Researcher: The target is a ribosomal L7Ae/L30e/S12e/Gadd45 family protein from Alkalibacillus: MSYEKVVKAQKRLKIGAKQVQKAIKHGEALEVVIATDAERHVTDKIVDVAENHQIPVIEVDSMKELGQASGIDVNAATVAITK

The starting binder is this nanobody, numbered sequentially: QVQLQESGGGLVQAGGSLRLSCAASERTSRIKTMGWFRQGPGKEREFAAAISGRSGKTYYADSVKGRFTISRDNDKNTVYLQMNSLKPDDTAVYYCAATEVYGPLYLANEANVDYWGQGTQVTVSS

Co-folded model of the target and the binder:
């Protein structure tokens, strides 16, 4: 399950739209995770950037669960799993 | 349970066209990228085309680029492969493929395919 990948990534995470886009553009991202309950324009942008850089995008259903899996106390719309 | 059903295969003359369809057995949000592989006689199965279920971005193998077009319908449960200018070398079993991850290039790696169709035969006569 995709939350499990995020939990296992631990310190190989970039969290939030800005950090994720930077990680993609710098060639650091292996995979990107987006939450479906995040605002569509945010996730559409992330998917567009990731696909333009040929980075796979995994969908999960909850920003709350994604934040928890990432080890933070707040919601996360998106995370990148890095090298 | 996700099942993929291909249709539209058959016999066609070289230079002709065929349109393949692939439908998921039920509407499901799990399928994120769909595409096609093919296996010609005595050859390994190879990637042909893929389309993202979110962005609509496509990716094509060099051998079919410019001749094949992948598209999807509005409900995103069905993809189509329009095959034009067919050659005898296009003769193959065409397999629908899908994955739970967005990325046409991701699907191009056979190891990343989560769901396969049973295949439909396309035969191009000279």
């Amino acid at each position: 399950m995709s939350y499990e990948k995020v939990v296992k990534a631990q310190k190989r995470l970039k969290i939030g739209a800005k950090q994720v886009q930077k990680a993609i553009k710098h060639g650091e991202a292996l995979e990107v995770v987006i939450a479906t309950d995040a605002e569509r324009h945010v996730t559409d942008k992330i998917v567009d950037v990731a696909e333009n850089h040929q980075i796979p995008v995994i969908e999960v259903d909850s920003m709350k669960e994604l934040g928890q899996a990432s080890g933070i106390d707040v919601n996360a719309a998106t995370v990148a799993i890095t090298k | 349970q996700v099942q993929l059903q291909e249709s539209g295969g058959g016999l066609v003359q070289a230079g002709g066209s065929l349109r393949l369809s692939c439908a998921a057995s039920e509407r499901t949000s799990r399928i994120k990228t769909m595409g096609w592989f093919r296996q010609g006689p005595g050859k390994e199965r190879e990637f042909a085309a893929a389309i993202s279920g979110r962005s609509g971005k496509t990716y094509y193998a060099d051998s079919v680029k410019g001749r094949f077009t992948i598209s999807r319908d509005n409900d995103k449960n069905t993809v189509y492969l329009q095959m034009n200018s067919l050659k005898p070398d296009d003769t193959a079993v065409y397999y629908c493929a899908a994955t739970e991850v967005y990325g046409p290039l991701y699907l191009a790696n056979e190891a990343n395919v989560d769901y396969w169709g049973q295949g439909t035969q396309v035969t191009v006569s000279s």

Modeller: All structures and binding outcomes here are computed predictions, not measurements.

Researcher: The binder's Ser52 and Ser55, in CDR2, both hydrogen-bond to target Glu51. What's the predicted effect of Ser52→Arg/Ser55→Gly on binding?

Modeller: Negative, strongly so. No reliable complex emerges. Losing both hydroxyls probably leaves that carboxylate poorly held, though either edit could be responsible.

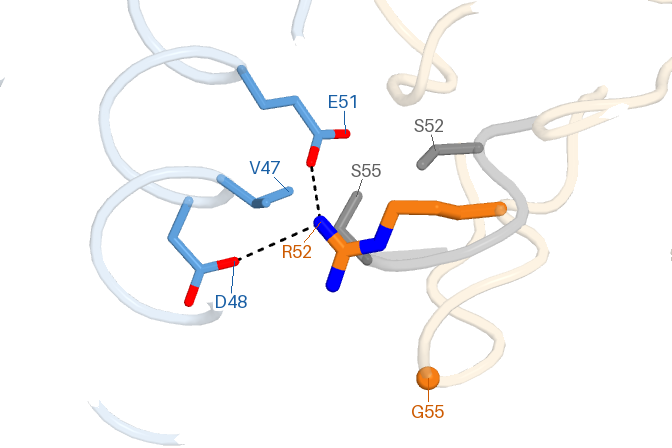
Ser52→Arg/Ser55→Gly near target Val47, Asp48 and Glu51, with old side chains gray, new ones orange and target residues blue. Throughout, dashed lines are the polar contacts of just the one model drawn; the description keeps to bonds found in a majority of the models.

Researcher: Gly103, in the binder's CDR3, only grazes target Glu51. How does Gly103→Pro change affinity?

Modeller: It's predicted to fall sharply, with no dependable docking. The loop may need glycine's small size or backbone freedom.

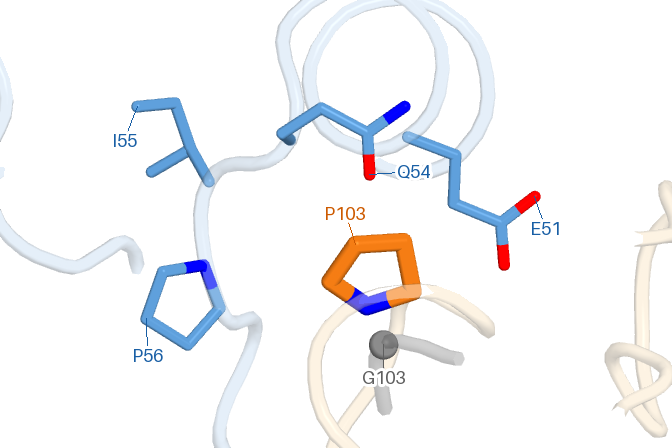
Gly103→Pro beside target Glu51, Gln54, Ile55 and Pro56.

Researcher: In CDR3, Leu105 rests against target Gln54, while Glu110 has no lasting contact. True or false: Leu105→Val/Glu110→Pro binds less well than the running best.

Modeller: False; it's predicted to bind better and becomes the running best. Valine keeps the Gln54 contact, and proline has no steady partner. Both restrict backbone motion and might stiffen the loop, but their contributions can't be separated.

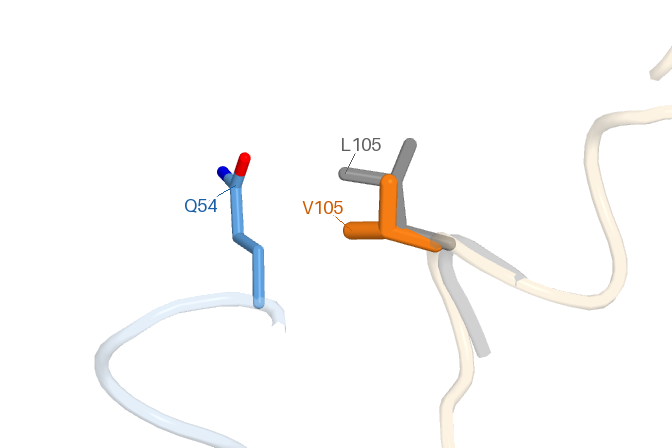
Leu105→Val beside target Gln54.

Researcher: CDR3's Glu100 also lacks a steady target contact. Can I order Glu100→Pro without worrying about losing binding?

Modeller: No, predicted binding drops. Proline finds no partner either, although binder Tyr102 gains packing against target Val47. The contacts don't explain the loss.

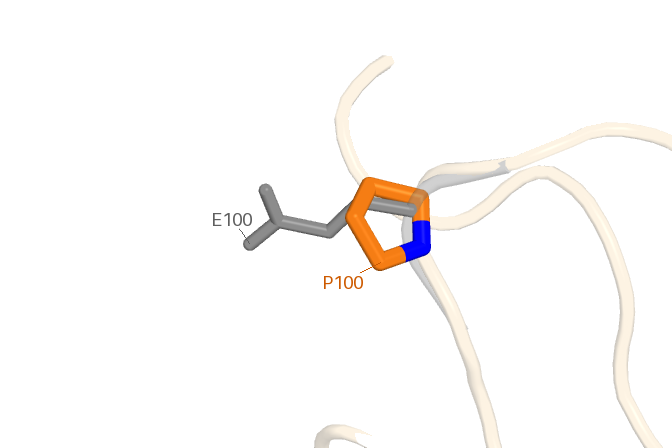
Glu100→Pro, with no target residue close enough to draw.

Researcher: CDR3's Tyr102 pairs backbones with target strand residue Val57, packs against it and Glu59, and hydrogen-bonds to Glu59. What's the predicted effect of Tyr102→Asn?

Modeller: Negative. Asparagine retains the hydrogen bonding and adds a bond to Val57's backbone, but no longer packs against Glu59. The ring's broad surface seems worth more than extra polar bonding.

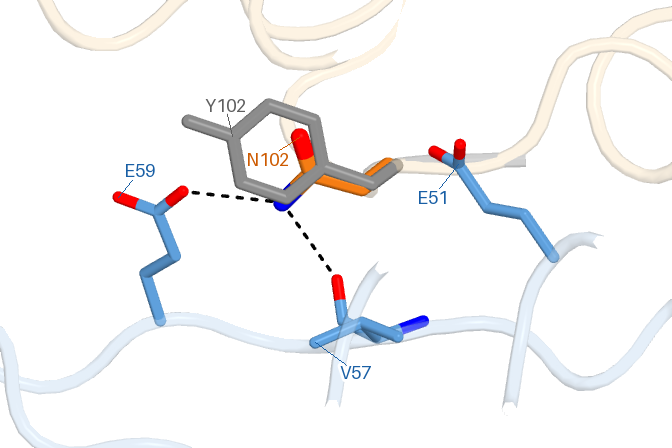
Tyr102→Asn with target Glu51, Val57 and Glu59.

Researcher: CDR3's Tyr106 lies against target Pro56. How does Tyr106→Gln change affinity?

Modeller: It lowers predicted affinity. Glutamine still touches Pro56 and hydrogen-bonds to target Gln54's backbone, but an aromatic face probably suits the proline ring better.

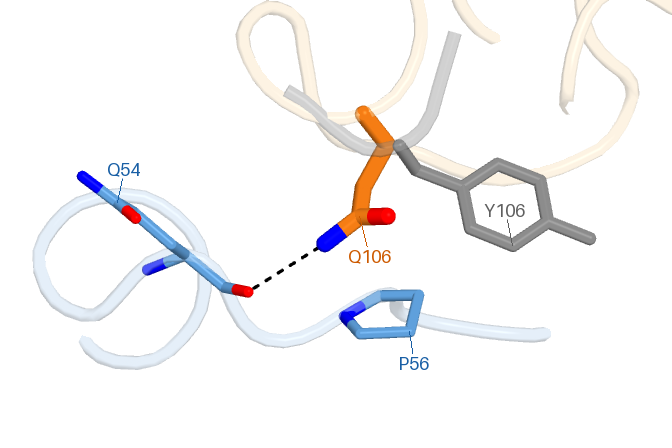
Tyr106→Gln with target Gln54 and Pro56.

Researcher: True or false: Gly103→Asn, where the binder brushes target Glu51, weakens binding.

Modeller: True, severely in the prediction, which gives no trustworthy complex. Asparagine tolerates many of glycine's backbone shapes, so space may be the problem.

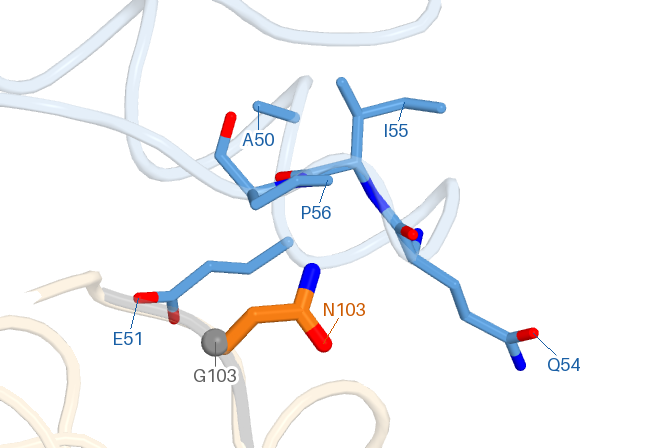
Gly103→Asn near target Ala50, Glu51, Gln54 and Pro56.

Researcher: Can I safely order Gly103→Ser/Val105→Gly, changing that same glycine and the binder valine touching target Gln54?

Modeller: No, expect much weaker binding. The binder has no convincing placement. Serine may crowd the site while glycine gives up packing, but neither effect is isolated.

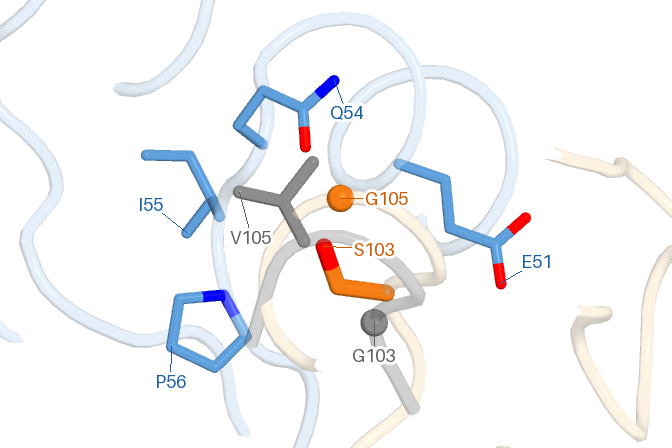
Gly103→Ser/Val105→Gly with target Glu51, Gln54, Ile55 and Pro56.

Researcher: CDR2's Arg54 salt-bridges to target Asp44 and Glu59, hydrogen-bonds to Thr43, and touches Val47 and the like-charged Arg40. Binder Ser55 bonds to target Glu51. What's the predicted effect of Arg54→Tyr/Ser55→Asn?

Modeller: Strongly negative, with no credible docking. Losing charge pairing, disturbing the Glu51 bond or adding bulk could each contribute.

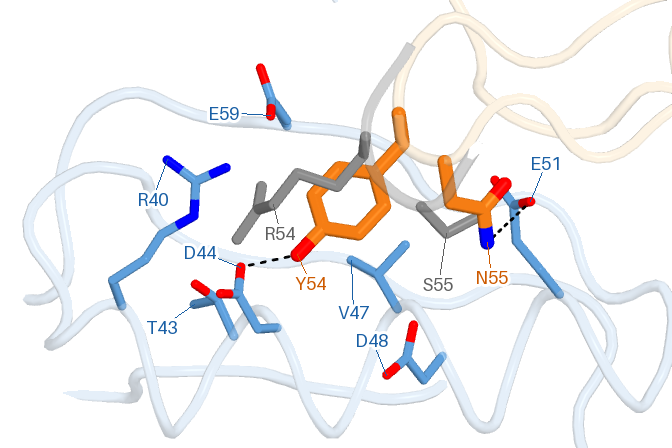
Arg54→Tyr/Ser55→Asn near target Arg40, Asp44, Glu51 and Glu59.

Researcher: How does Ser52→Asn, at the binder's other serine bonded to target Glu51, change affinity?

Modeller: Modelled affinity falls. Asparagine keeps the hydrogen bond and adds packing against Glu51, so the contacts offer no clear reason. Perhaps the shorter serine fits more comfortably.

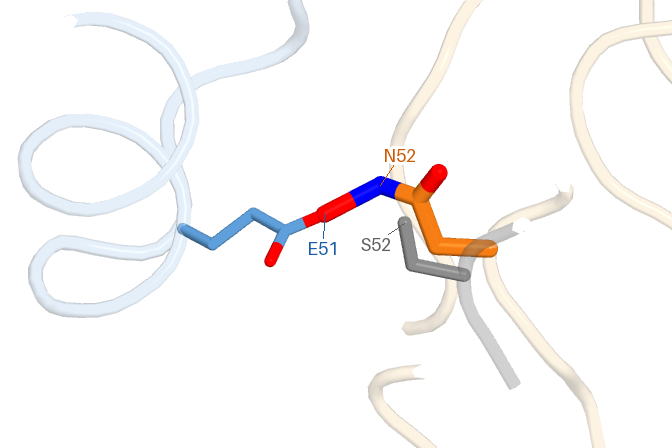
Ser52→Asn beside target Glu51.

Researcher: True or false: Tyr106→Gly, replacing the binder's ring against target Pro56, binds less well than the running best.

Modeller: True, predicted binding is far weaker, and no reliable arrangement appears. Unlike glutamine, glycine has no side chain to cover the proline, which may explain the larger loss.

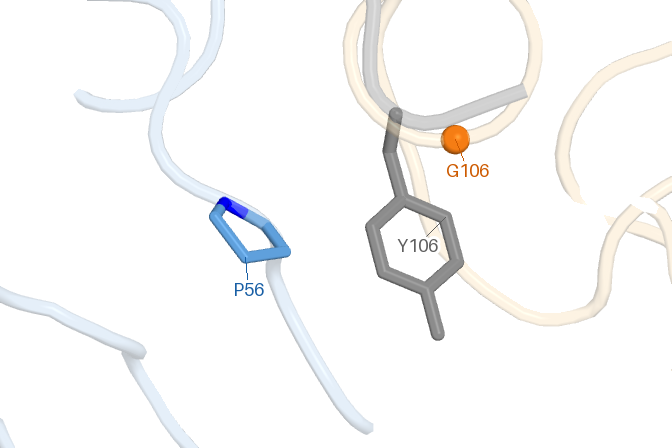
Tyr106→Gly beside target Pro56.

Researcher: CDR3's Pro104 leans on target Glu51, and its Tyr106 on target Pro56. Can I order Pro104→Arg/Tyr106→Phe without losing binding?

Modeller: No, predicted binding plunges and the docking is uncertain. Phenylalanine preserves the ring, so I suspect the loss of proline's loop constraint, though the missing hydroxyl could also matter.

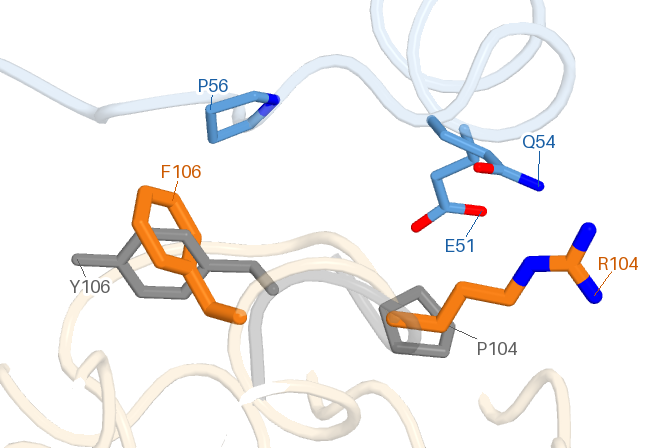
Pro104→Arg/Tyr106→Phe with target Glu51, Gln54 and Pro56.

Researcher: Binder Ser52 bonds to target Glu51, and binder Arg54 bridges to target Asp44 and Glu59. What's the predicted effect of Ser52→Lys/Arg54→Lys?

Modeller: Very negative, without a dependable complex. Positive charge alone apparently doesn't satisfy this acidic surface; side-chain size and bonding geometry probably count too.

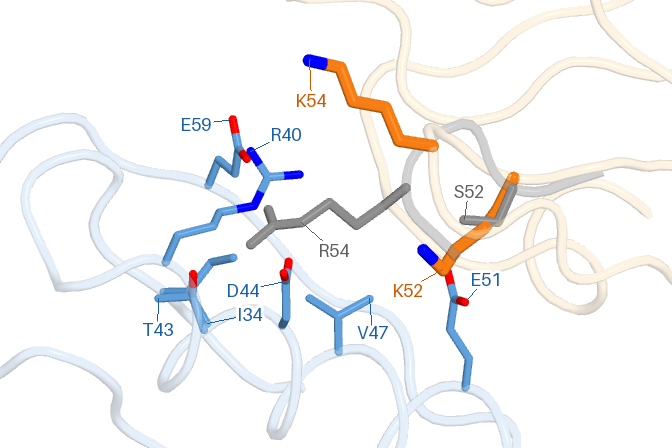
Ser52→Lys/Arg54→Lys laid onto the earlier design's pose, near target Asp44, Val47, Glu51 and Glu59.

Researcher: CDR2's Gly53 makes no consistent target contact. How does Gly53→Leu change affinity?

Modeller: It raises predicted affinity, making this the running best. Leucine has no steady contact either, but neighbouring Arg54 leaves target Arg40 and Thr43, gaining a salt bridge to Asp48 and a hydrogen bond to Asp44's backbone. Binder Tyr102 also picks up target Val47. Leucine may reshape the loop, easing charge repulsion.

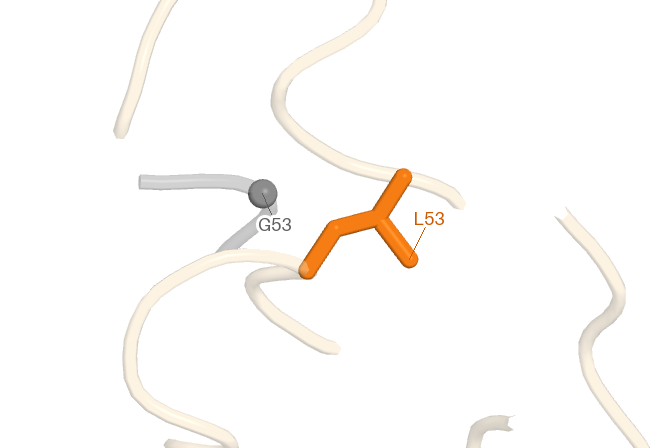
Gly53→Leu, with no target residue near enough to show.

Researcher: CDR3's Val101 sits against target Pro56 and Ile58. True or false: Val101→Thr weakens binding.

Modeller: True, the predicted loss is large. Threonine keeps Pro56 but loses Ile58. It resembles valine in shape, so its hydroxyl is probably unwelcome on this nonpolar patch.

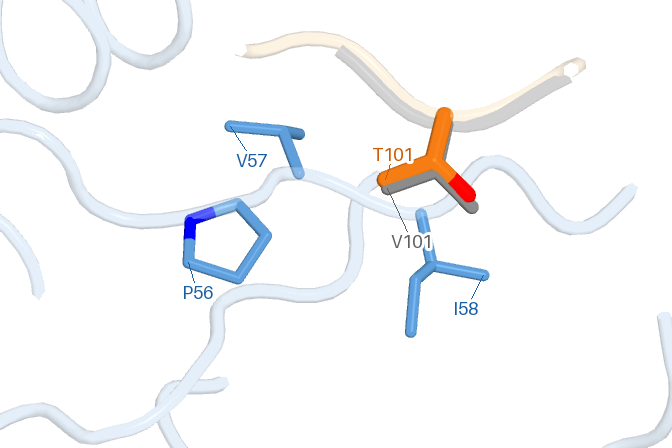
Val101→Thr with target Pro56, Val57 and Ile58.

Researcher: CDR1's Lys32 salt-bridges to target Glu59, while binder Tyr102 contacts target Val47, Val57 and Glu59. Can I order Lys32→Tyr/Tyr102→Met without worry?

Modeller: No, binding is expected to drop steeply, with no settled placement. The variant removes both a charge partner and a hydrogen-bonding ring from Glu59, and either might be decisive.

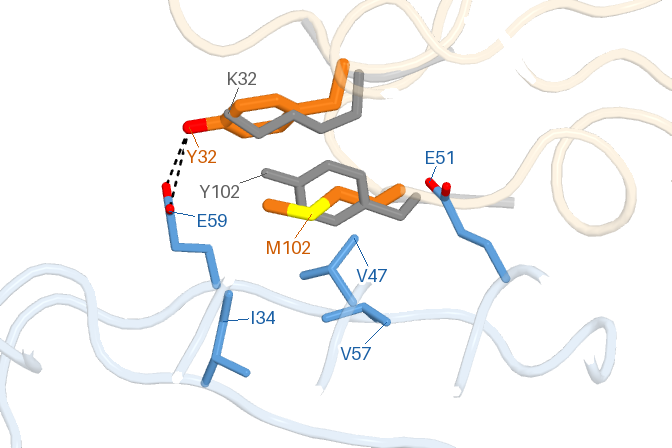
Lys32→Tyr/Tyr102→Met near target Ile34, Val47, Val57 and Glu59.

Researcher: What's the predicted effect of Ser52→Arg alone, replacing a binder hydroxyl bonded to target Glu51?

Modeller: Strongly negative. No reliable complex forms even with binder Ser55 intact. Arginine is probably too long here, despite its complementary charge.

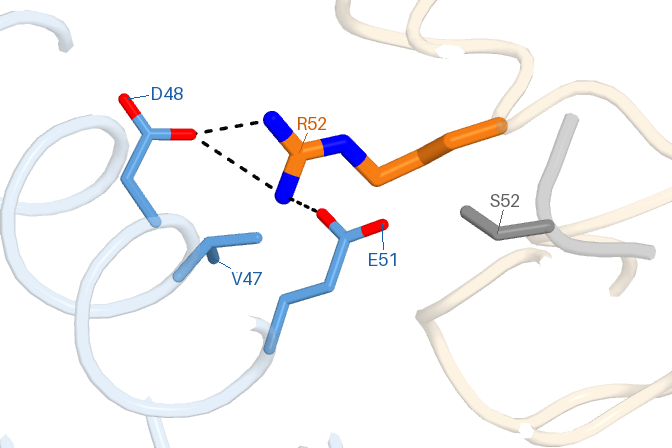
Ser52→Arg near target Val47, Asp48 and Glu51.

Researcher: Binder Arg54 now salt-bridges to target Asp44 and Asp48, bonds to Asp44's backbone and touches Val47. How does Arg54→His change affinity?

Modeller: Predicted affinity rises, and this variant becomes the running best. Histidine packs against Asp44 and Val47 and hydrogen-bonds to Asp48. A compact polar ring may fit this helix well enough to outweigh the lost salt bridges.

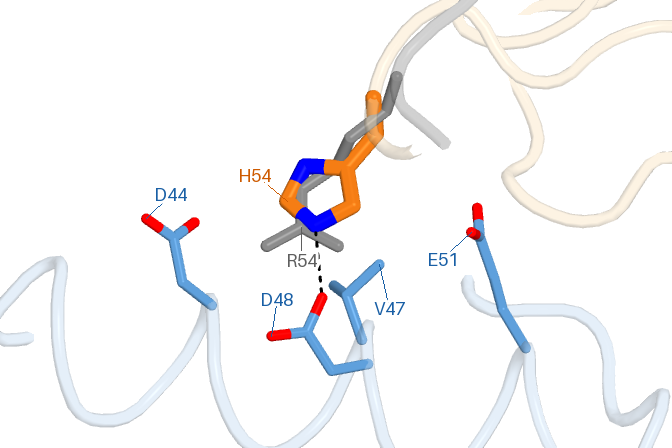
Arg54→His with target Asp44, Val47, Asp48 and Glu51.

Researcher: Binder Tyr102 contacts target Val47, Val57 and Glu59, and binder Tyr106 covers target Pro56. True or false: Tyr102→Arg/Tyr106→Pro binds less well than the running best.

Modeller: True, far less well by prediction, with no convincing docking. Removing both rings probably costs packing, and proline may distort the loop, but the blame can't be divided.

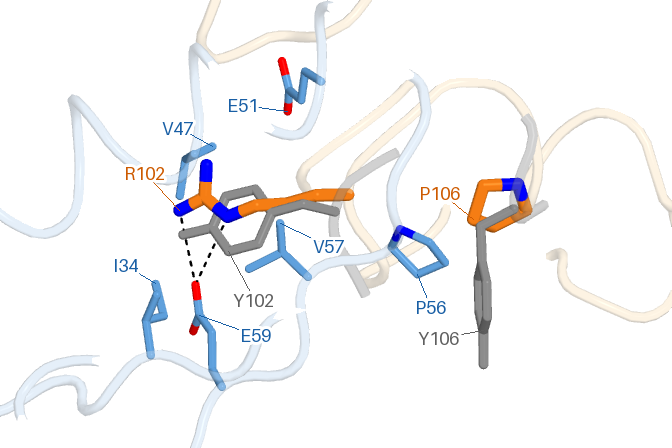
Tyr102→Arg/Tyr106→Pro near target Val47, Pro56, Val57 and Glu59.

Researcher: Which design is best overall?

Modeller: The one carrying Gly53→Leu/Arg54→His/Leu105→Val/Glu110→Pro, which has a confidently modelled interface and is predicted to bind far better than the start: QVQLQESGGGLVQAGGSLRLSCAASERTSRIKTMGWFRQGPGKEREFAAAISLHSGKTYYADSVKGRFTISRDNDKNTVYLQMNSLKPDDTAVYYCAATEVYGPVYLANPANVDYWGQGTQVTVSS

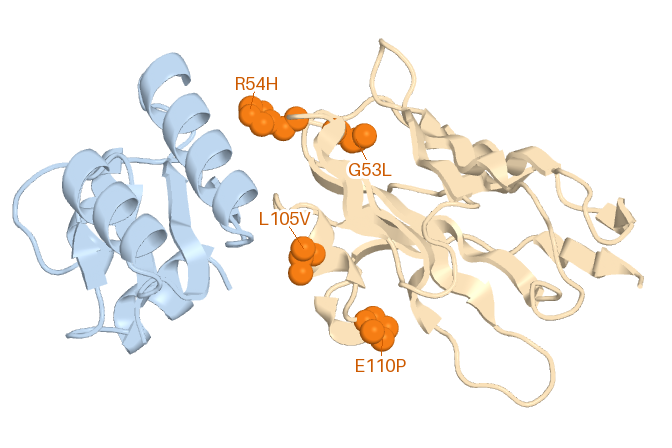
The whole final complex, target pale blue and binder pale orange, with side chains that differ from the start as orange spheres.

Researcher: What does this target want from a binder?

Modeller: Along the target's Pro56 to Glu59 stretch, the predictions favor nonpolar and aromatic packing from CDR3: valine at 101, tyrosine at 102 with its backbone paired to target Val57, and tyrosine at 106.

Against the acidic helix, they favor compact hydrogen-bonding groups: binder Ser52 for target Glu51, and binder His54 for target Asp48. Binder Lys32, Ser55 and Lys57 also contact target Glu59, Glu51 and Asn52 respectively, though no variant isolates their value.

Loop shape appears to matter too, with the predictions favoring binder Leu53, Gly103, and Val105 together with Pro110. They argue against larger residues at binder position 52, proline at 100, a polar group at 101, a side chain at 103, and trading the rings at 102 or 106 for extra hydrogen bonds.